# Mutating a minibinder against adenosylmethionine decarboxylase

The starting design was a helical minibinder of 63 residues, modelled against adenosylmethionine decarboxylase from the TACK group.

Target: MSSEIRPKETQVIAELYDVAEKDFLDSPELMKKLLQDAADKSGVKVLHIHVHEFEPYGVSGFLMTDKGYVAIHTWPEHSYATINIVSFSEPSWSWDMYKIMVKFLKPGQQSAVEIKSGLDFR

Starting binder: NETPEEIVERALENAGDLEEFLDFLSYVLEERREGGDSEADRIRVAVFIREALTAAYRAFLLR

Predicted complex (target, then binder):
């Protein structure tokens, strides 16, 4: 099967259950700090962070970096969050970011998958 | 009433760089009606963010 002409990407798609650090799930300020701190620990340059606050519960946040992006959507009323992390340079970065975010959020259960796509020149 | 895709397309036509693009989309995202958010609203925002991030990458980070 031949490669298609698409940018090389590695995506981590995750669902977090029974999140112990609930305050992160419902505070745009704490979520912005989480995203900034996780990016710093992973060694990327932050280009943009925004967190949208829902009424009465939840946030949706995104982070754009020089190596990829993160989207997170939360349901604090269910202690639940979804995370999408896409790396368009270092494939390991998406997992590095995920692991750091999990350390901040402390889910009781988690489910994560990796999807690789795009053109692969070796 | 614009779809997420139409909003992103309009932002691409008007932004000169990545920061302007994302600043604009962040501004648009914060325009909202009075009242609480439904589950449909939360899904709509999630779709919008995905469209915005995909577009940002393709328009400004790929050459």
């Amino acid at each position: 099967m031949s490669s298609e002409i698409r940018p090389k990407e590695t995506q981590v798609i995750a669902e977090l259950y029974d999140v112990a650090e609930k305050d992160f799930l419902d505070s745009p300020e704490l979520m912005k700090k989480l995203l900034q701190d996780a990016a710093d620990k992973s060694g990327v340059k932050v280009l943009h962070i925004h967190v949208h606050e829902f009424e009465p519960y939840g946030v949706s946040g995104f982070l754009m970096t020089d190596k990829g992006y993160v989207a997170i959507h939360t349901w604090p009323e269910h202690s639940y969050a979804t995370i999408n992390i896409v790396s368009f340079s270092e494939p390991s970065w998406s997992w590095d970011m995920y692991k750091i975010m999990v350390k901040f959020l402390k889910p009781g259960q988690q489910s994560a998958v990796e999807i690789k796509s795009g053109l692969d020149f070796r | 009433n614009e779809t997420p895709e139409e909003i992103v397309e309009r932002a691409l036509e008007n932004a000169g760089d990545l920061e302007e693009f994302l600043d604009f989309l962040s501004y648009v995202l914060e325009e909202r009606r009075e009242g609480g958010d439904s589950e449909a609203d939360r899904i709509r925002v999630a779709v919008f963010i995905r469209e915005a991030l995909t577009a940002a990458y393709r328009a400004f980070l790929l050459r």

The binder's second and third helices lay across the target's β-sheet. On helix 2, Leu18 and Leu22 covered the target's Leu47, His48 and Met64, while Ser26 and Glu30 hydrogen-bonded along its His48, His50 and His52. Binder Asp37, in the connecting loop, bonded to the backbone of target Glu55. Helix 3 ran from Arg42, beside the target's Trp75 and Glu77, through Ile49 and Leu53 on its Phe62, to Tyr57 and Leu61 on its Phe88.

All structures were computer models, and every effect on binding was predicted from them rather than measured. Each variant was compared with its parent, the best design up to that point.

## L53R + Y57R

Predicted affinity decreased with L53R + Y57R. Both helix 3 arginines kept the old packing, and they added a hydrogen bond from position 53 to target Tyr69 and a salt bridge from 57 to target Glu9. However, binder Asp37 lost its hold on the target's Phe54 and Glu55. The new polar contacts may not have repaid the cost of placing charges against aromatic rings.

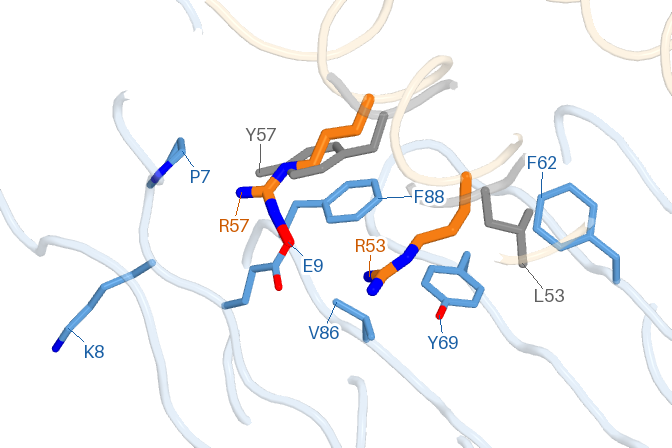
L53R + Y57R near target Glu9, Phe62, Tyr69 and Phe88, with old side chains in gray, new ones in orange and target residues in blue. Throughout, dashed lines are the polar contacts of just the one model drawn; the text goes by what most predictions agree on, which may be fewer bonds.

## E30M + Y57T

E30M + Y57T lowered predicted affinity. Glu30 had hydrogen-bonded to the target's His50 and His52, whereas methionine found no lasting partner. The smaller Thr57 still reached target Phe88 but no longer its Pro7 or Glu9. Either loss could have contributed.

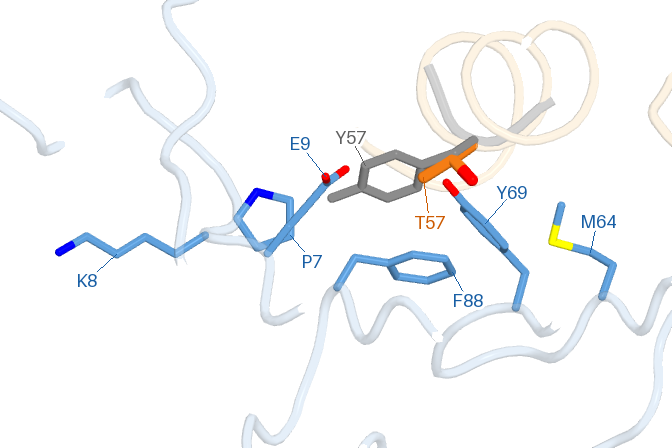
Y57T beside target Pro7, Glu9 and Phe88.

## L25I + E30D

Predicted affinity increased greatly with L25I + E30D. Asp30 kept the hydrogen bonds to the target's His50 and His52 on a shorter side chain, and neither leucine nor isoleucine at 25 touched the target consistently. Binder Leu22 gained target Phe62, and the backbone of binder Leu29 bonded to target His52. Helix 2 may have seated more snugly, though the mutations' shares could not be separated. This variant became the parent.

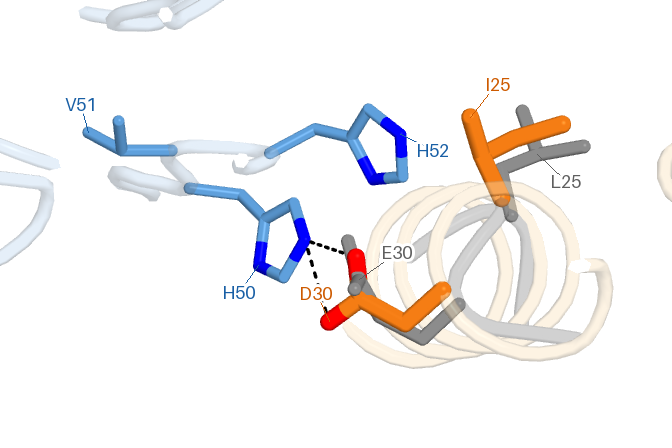
L25I + E30D with target His50, Val51 and His52.

## R42H + T54V

R42H + T54V caused a large decrease in predicted affinity. Arg42 had lain against the target's Phe54 and Trp75, bonded to its Thr74 backbone and formed a salt bridge with its Glu77. Histidine, shorter and mostly neutral, kept only Phe54. Binder position 54 merely grazed target Tyr69 before and after, making the arginine the likelier cause.

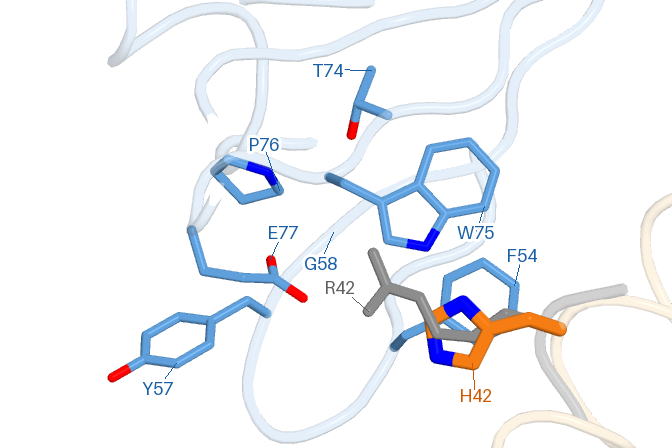
R42H among target Phe54, Thr74, Trp75 and Glu77.

## V45I + R50A

With V45I + R50A, predicted affinity fell. On helix 3, Ile45 rested on target Phe54 as valine had, gaining no new partner. Ala50 could not replace the arginine's hydrogen bond to target Gln11, a plausible source of the decrease.

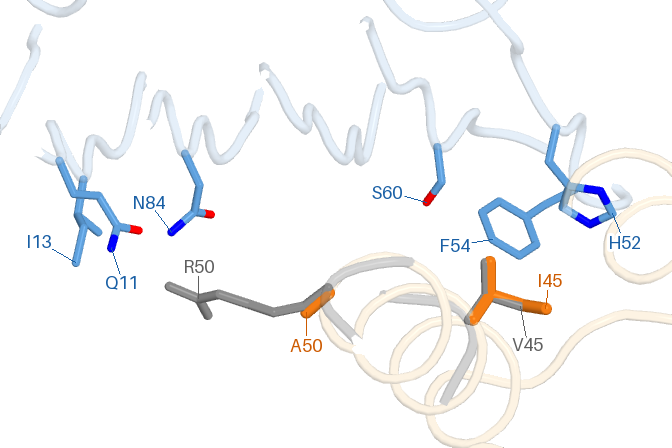
V45I + R50A near target Gln11, His52 and Phe54.

## E39D + R42L

Predicted affinity dropped sharply for E39D + R42L. At the start of helix 3, Asp39 lost the packing and hydrogen bond that glutamate had made with target Trp75. Leu42 gave up all the arginine's partners and touched target Glu15 instead. The binder shifted on the sheet, suggesting that these polar contacts had helped position it.

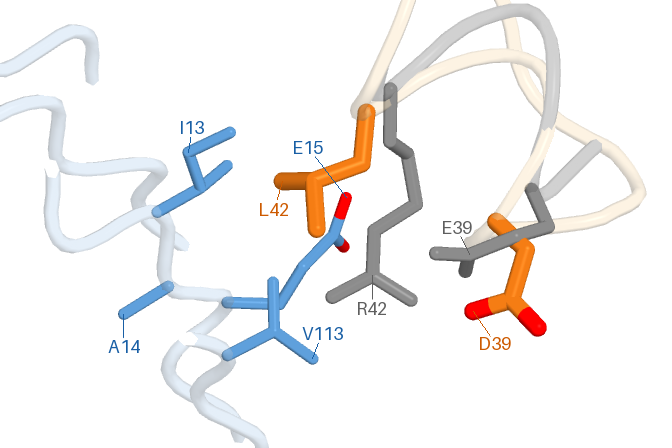
E39D + R42L near target Ile13 and Glu15, with the old binder laid onto the new pose.

## S26V + D30Y

S26V + D30Y reduced predicted affinity substantially. Ser26 and Asp30 had hydrogen-bonded to the target's His48, His50 and His52, but neither replacement held a steady contact. The backbone bond from binder Leu29 to target His52 also disappeared. The histidine row appeared to suit polar partners better than added hydrophobic bulk.

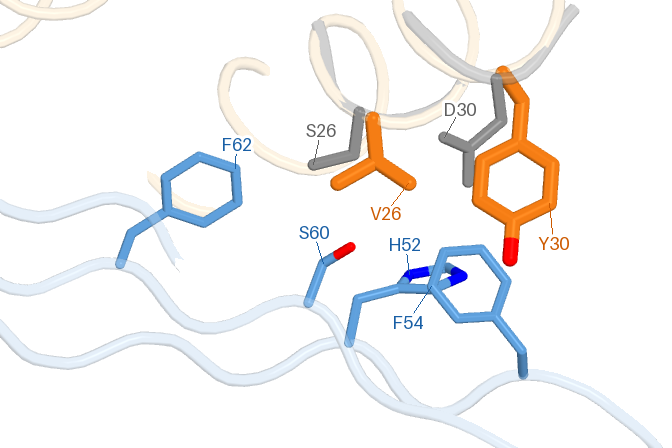
S26V + D30Y near target His52, Phe54 and Phe62, with the old binder laid onto the new pose.

## E39M + V45W

A large decrease in predicted affinity followed E39M + V45W. Met39 still lay against target Trp75 but lacked glutamate's hydrogen bond. Trp45 reached only target Phe54, as valine had, while binder Asp37 lost that ring and its backbone pairing with target Glu55. The bulky indole may have crowded the loop away.

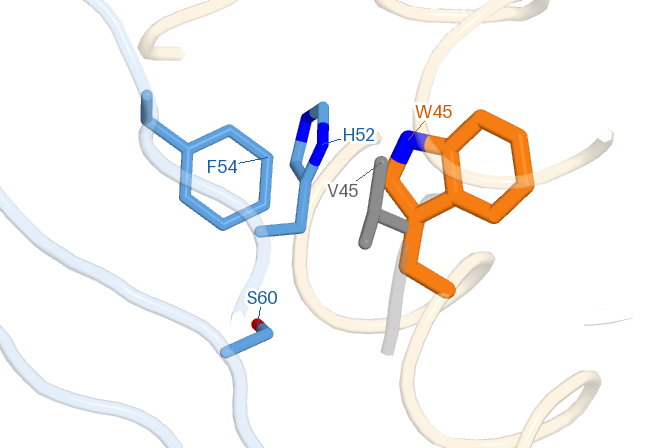
V45W beside target His52, Phe54 and Ser60.

## D37E + R42Q

D37E + R42Q decreased predicted affinity markedly. The longer Glu37 bonded to target His52 in place of the Glu55 backbone. Gln42 hydrogen-bonded to target Trp75, but binder Glu39 no longer did, and the links to the target's Thr74 and Glu77 were gone. A neutral amide seemed a poor substitute for arginine, although the loop change could also have mattered.

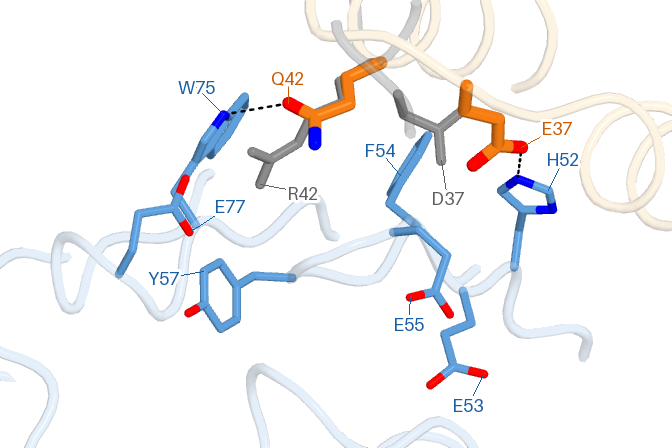
D37E + R42Q near target His52, Phe54, Glu55, Trp75 and Glu77.

## R32M + D37S

Predicted affinity went down with R32M + D37S. Arg32, on helix 2, had had no regular partner, and methionine only brushed target His52. Ser37 still bonded to the backbone of target Glu55, but the backbone-to-backbone pairing and the packing on target Phe54 were lost. Binder Asp30 also let go of target His52, so the cost may have been spread over both areas.

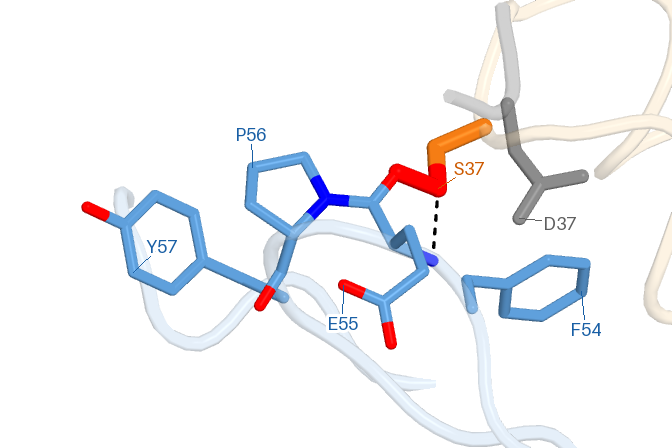
D37S beside target Phe54, Glu55 and Pro56.

## D30V + R58K

The D30V + R58K variant had lower predicted affinity. Val30 could not hydrogen-bond to the target's His50 and His52, and lay against its Phe54 in a different binding pose. Neither residue at binder position 58 engaged the target steadily, which pointed to the lost carboxylate as the more probable cause.

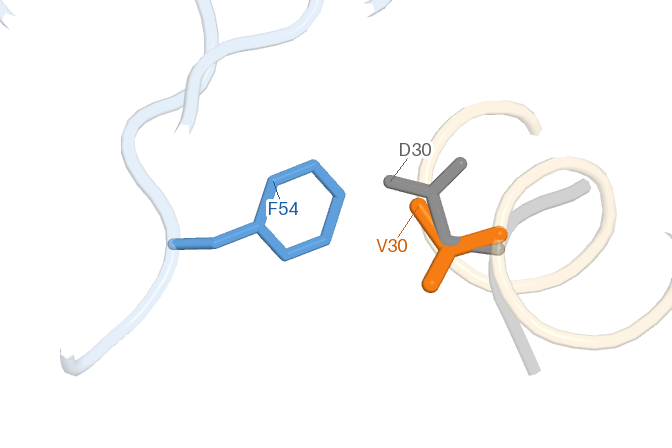
D30V beside target Phe54, with the old binder laid onto the new pose.

## D30E + D37N

D30E + D37N left predicted affinity about unchanged. Glu30 maintained the bonds to the target's His50 and His52. Asn37 preserved the backbone pairing with target Glu55 and also reached the target's Pro56 and Tyr57. Either acid therefore seemed workable at 30, a caution against crediting the earlier gain to E30D alone. The parent was kept.

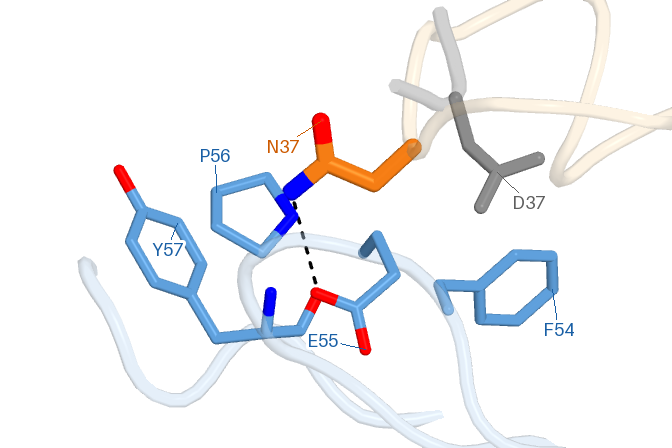
D37N beside target Phe54, Glu55, Pro56 and Tyr57.

## D37S + Y57A

Predicted affinity held roughly level with D37S + Y57A. This time Ser37 reproduced the aspartate's contacts with the target's Phe54 and Glu55, suggesting that loop geometry mattered more than charge. Binder Tyr57 had packed on target Phe88 in this parent, and alanine touched both Phe88 and Tyr69, so the large ring appeared dispensable. Neither mutation was carried forward.

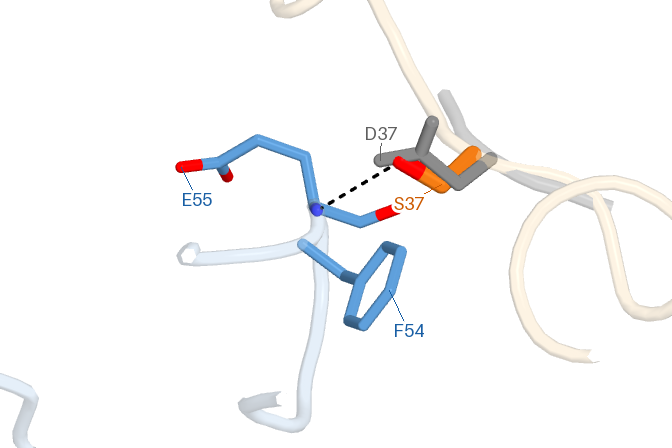
D37S with target Phe54 and Glu55.

## A56D + Y57K

A56D + Y57K brought a steep decrease in predicted affinity. Binder Ala56 had sat at the edge of target Met64, with binder Tyr57 against target Phe88. The variant could not be placed reliably, so its contacts were unknown. Adjacent charges may have been too costly to bury on this hydrophobic patch.

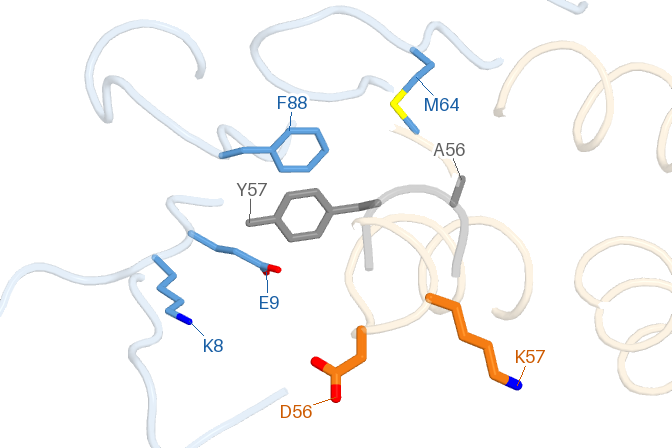
A56D + Y57K near target Glu9, Met64 and Phe88, with the variant laid onto the parent's pose.

## R33P + Y57L

R33P + Y57L made little difference to predicted affinity. Pro33, in the loop, gave up the arginine's packing on target His52 and its salt bridge to target Glu53. Leu57 kept target Phe88 and added Glu9. Either the salt bridge was worth little or the leucine offset its loss, and the parent stayed as it was.

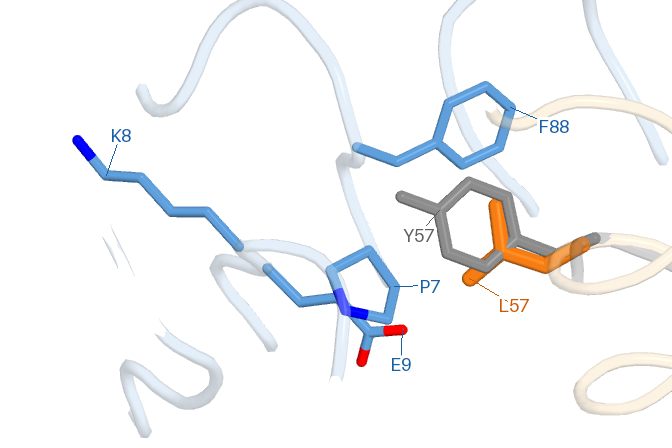
Y57L beside target Pro7, Glu9 and Phe88.

## R42H + Y57Q

Predicted affinity decreased strongly with R42H + Y57Q. His42 again retained only target Phe54, losing Thr74, Trp75 and Glu77. Binder Gln57 stayed on target Phe88 and gained a hydrogen bond to target Glu9. A similar drop for R42H with a different companion mutation strengthened the case that arginine mattered.

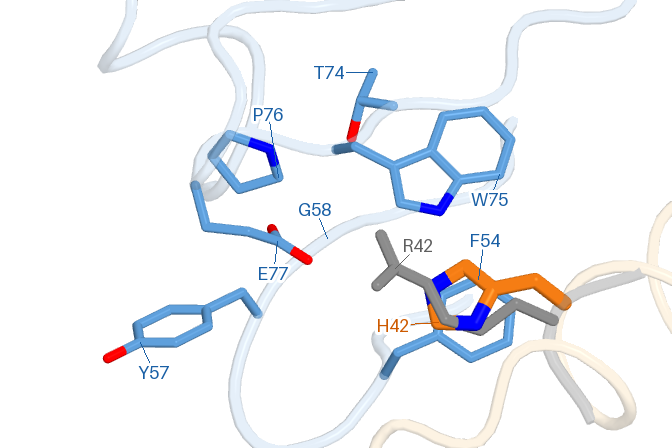
R42H near target Phe54, Thr74, Trp75 and Glu77.

## L53M + A56D

For L53M + A56D, predicted affinity was much lower. Met53 kept leucine's contacts with the target's Phe62 and Tyr69 and added Met64. Asp56 lost alanine's light touch on target Met64 and found no other partner, while binder Leu18 and Leu22 lost target Leu47 and Phe62, respectively. An unpaired charge beside the hydrophobic patch would account for both A56D results, though it was never tested alone.

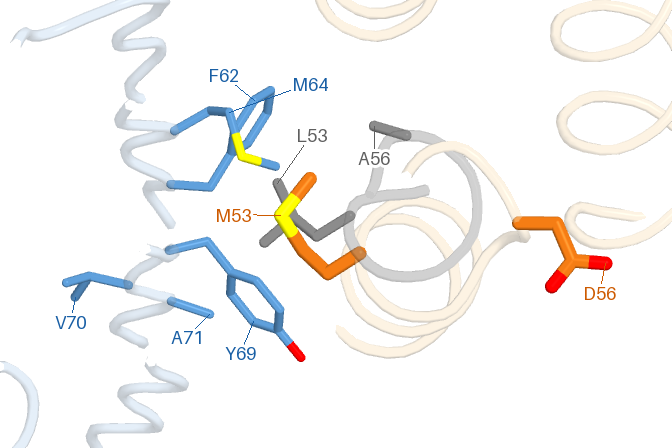
L53M + A56D near target Phe62, Met64 and Tyr69.

## T54Q + Y57V

T54Q + Y57V increased predicted affinity. Binder Gln54 only skimmed target Tyr69, as threonine had. Val57 nestled against the target's Met64, Tyr69 and Phe88, where the parent's tyrosine had reached just Phe88. This compact hydrophobic fit was the likelier source of the gain, which came even though binder Arg58 now lay near the like charge of target Arg6. Both mutations were carried forward.

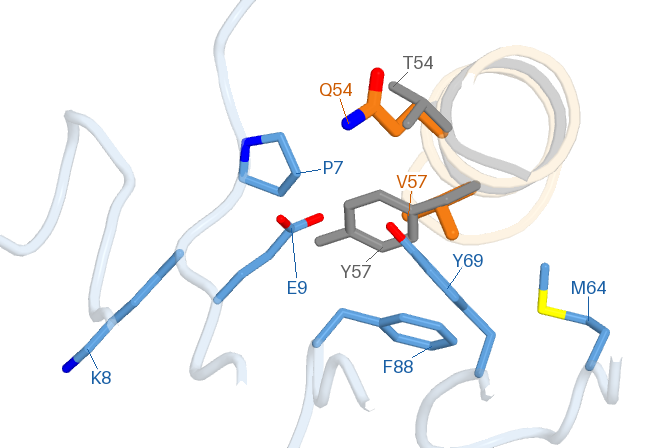
T54Q + Y57V near target Met64, Tyr69 and Phe88.

## L22Q + E39A

Predicted affinity fell heavily with L22Q + E39A. Leu22 had covered the target's His48, Phe62 and Met64, and Glu39 had hydrogen-bonded to its Trp75, albeit close to the like-charged target Glu77. No dependable pose emerged for the variant. Removing a hydrophobic anchor and a polar contact together may have unseated the binder.

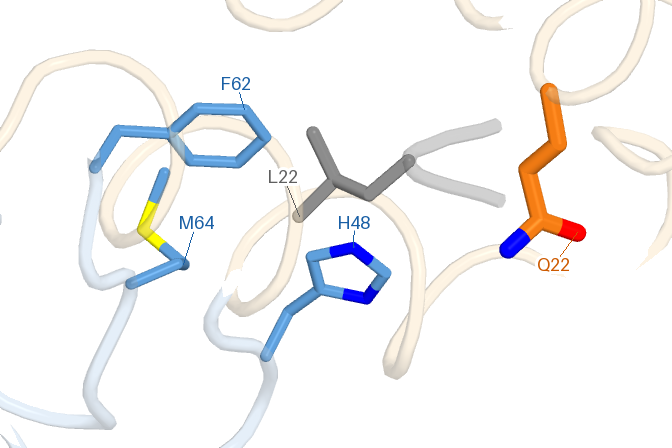
L22Q near target His48, Phe62 and Met64, with the variant laid onto the parent's pose.

## The final design

The best design carried L25I + E30D + T54Q + Y57V. Its predicted affinity was far higher than that of the starting design, and its interface was modelled with confidence.

Final binder: NETPEEIVERALENAGDLEEFLDFISYVLDERREGGDSEADRIRVAVFIREALQAAVRAFLLR

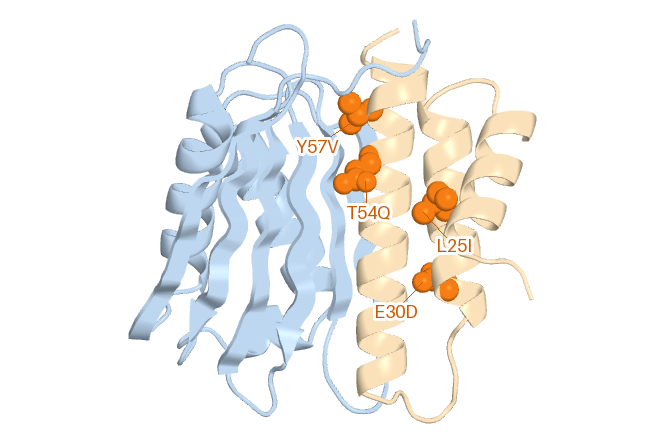
The final complex, with the target in pale blue, the binder in pale orange and side chains that differ from the start as orange spheres.

## What the predictions favored on this target

Because mutations came in pairs, preferences at single positions remained inferences. Over the target's Phe62, Met64, Tyr69 and Phe88, the predictions favored aliphatic binder residues: Leu22, Ile49, Leu53, Val57 and Leu61. Position 57 appeared to tolerate alanine or leucine, and the best design used valine. Variants that brought charged or polar side chains to 22, 53, 56 or 57 all lost predicted affinity, even when new hydrogen bonds formed.

Along the target's His48, His50 and His52, the models favored binder Ser26 and an acid at 30, with no sign that hydrophobic replacements helped. At binder position 37, aspartate, asparagine or serine could serve, provided the backbone pairing with target Glu55 survived.

The most consistent preference was for binder Arg42, whose length, charge and hydrogen-bond donors suited the target's Phe54, Thr74, Trp75 and Glu77. Every variant lacking it had much lower predicted affinity, as did every variant lacking binder Glu39, the other partner of Trp75. Nearby, the predictions favored keeping binder Val45 small, and Arg50 in place for its hydrogen bond to target Gln11.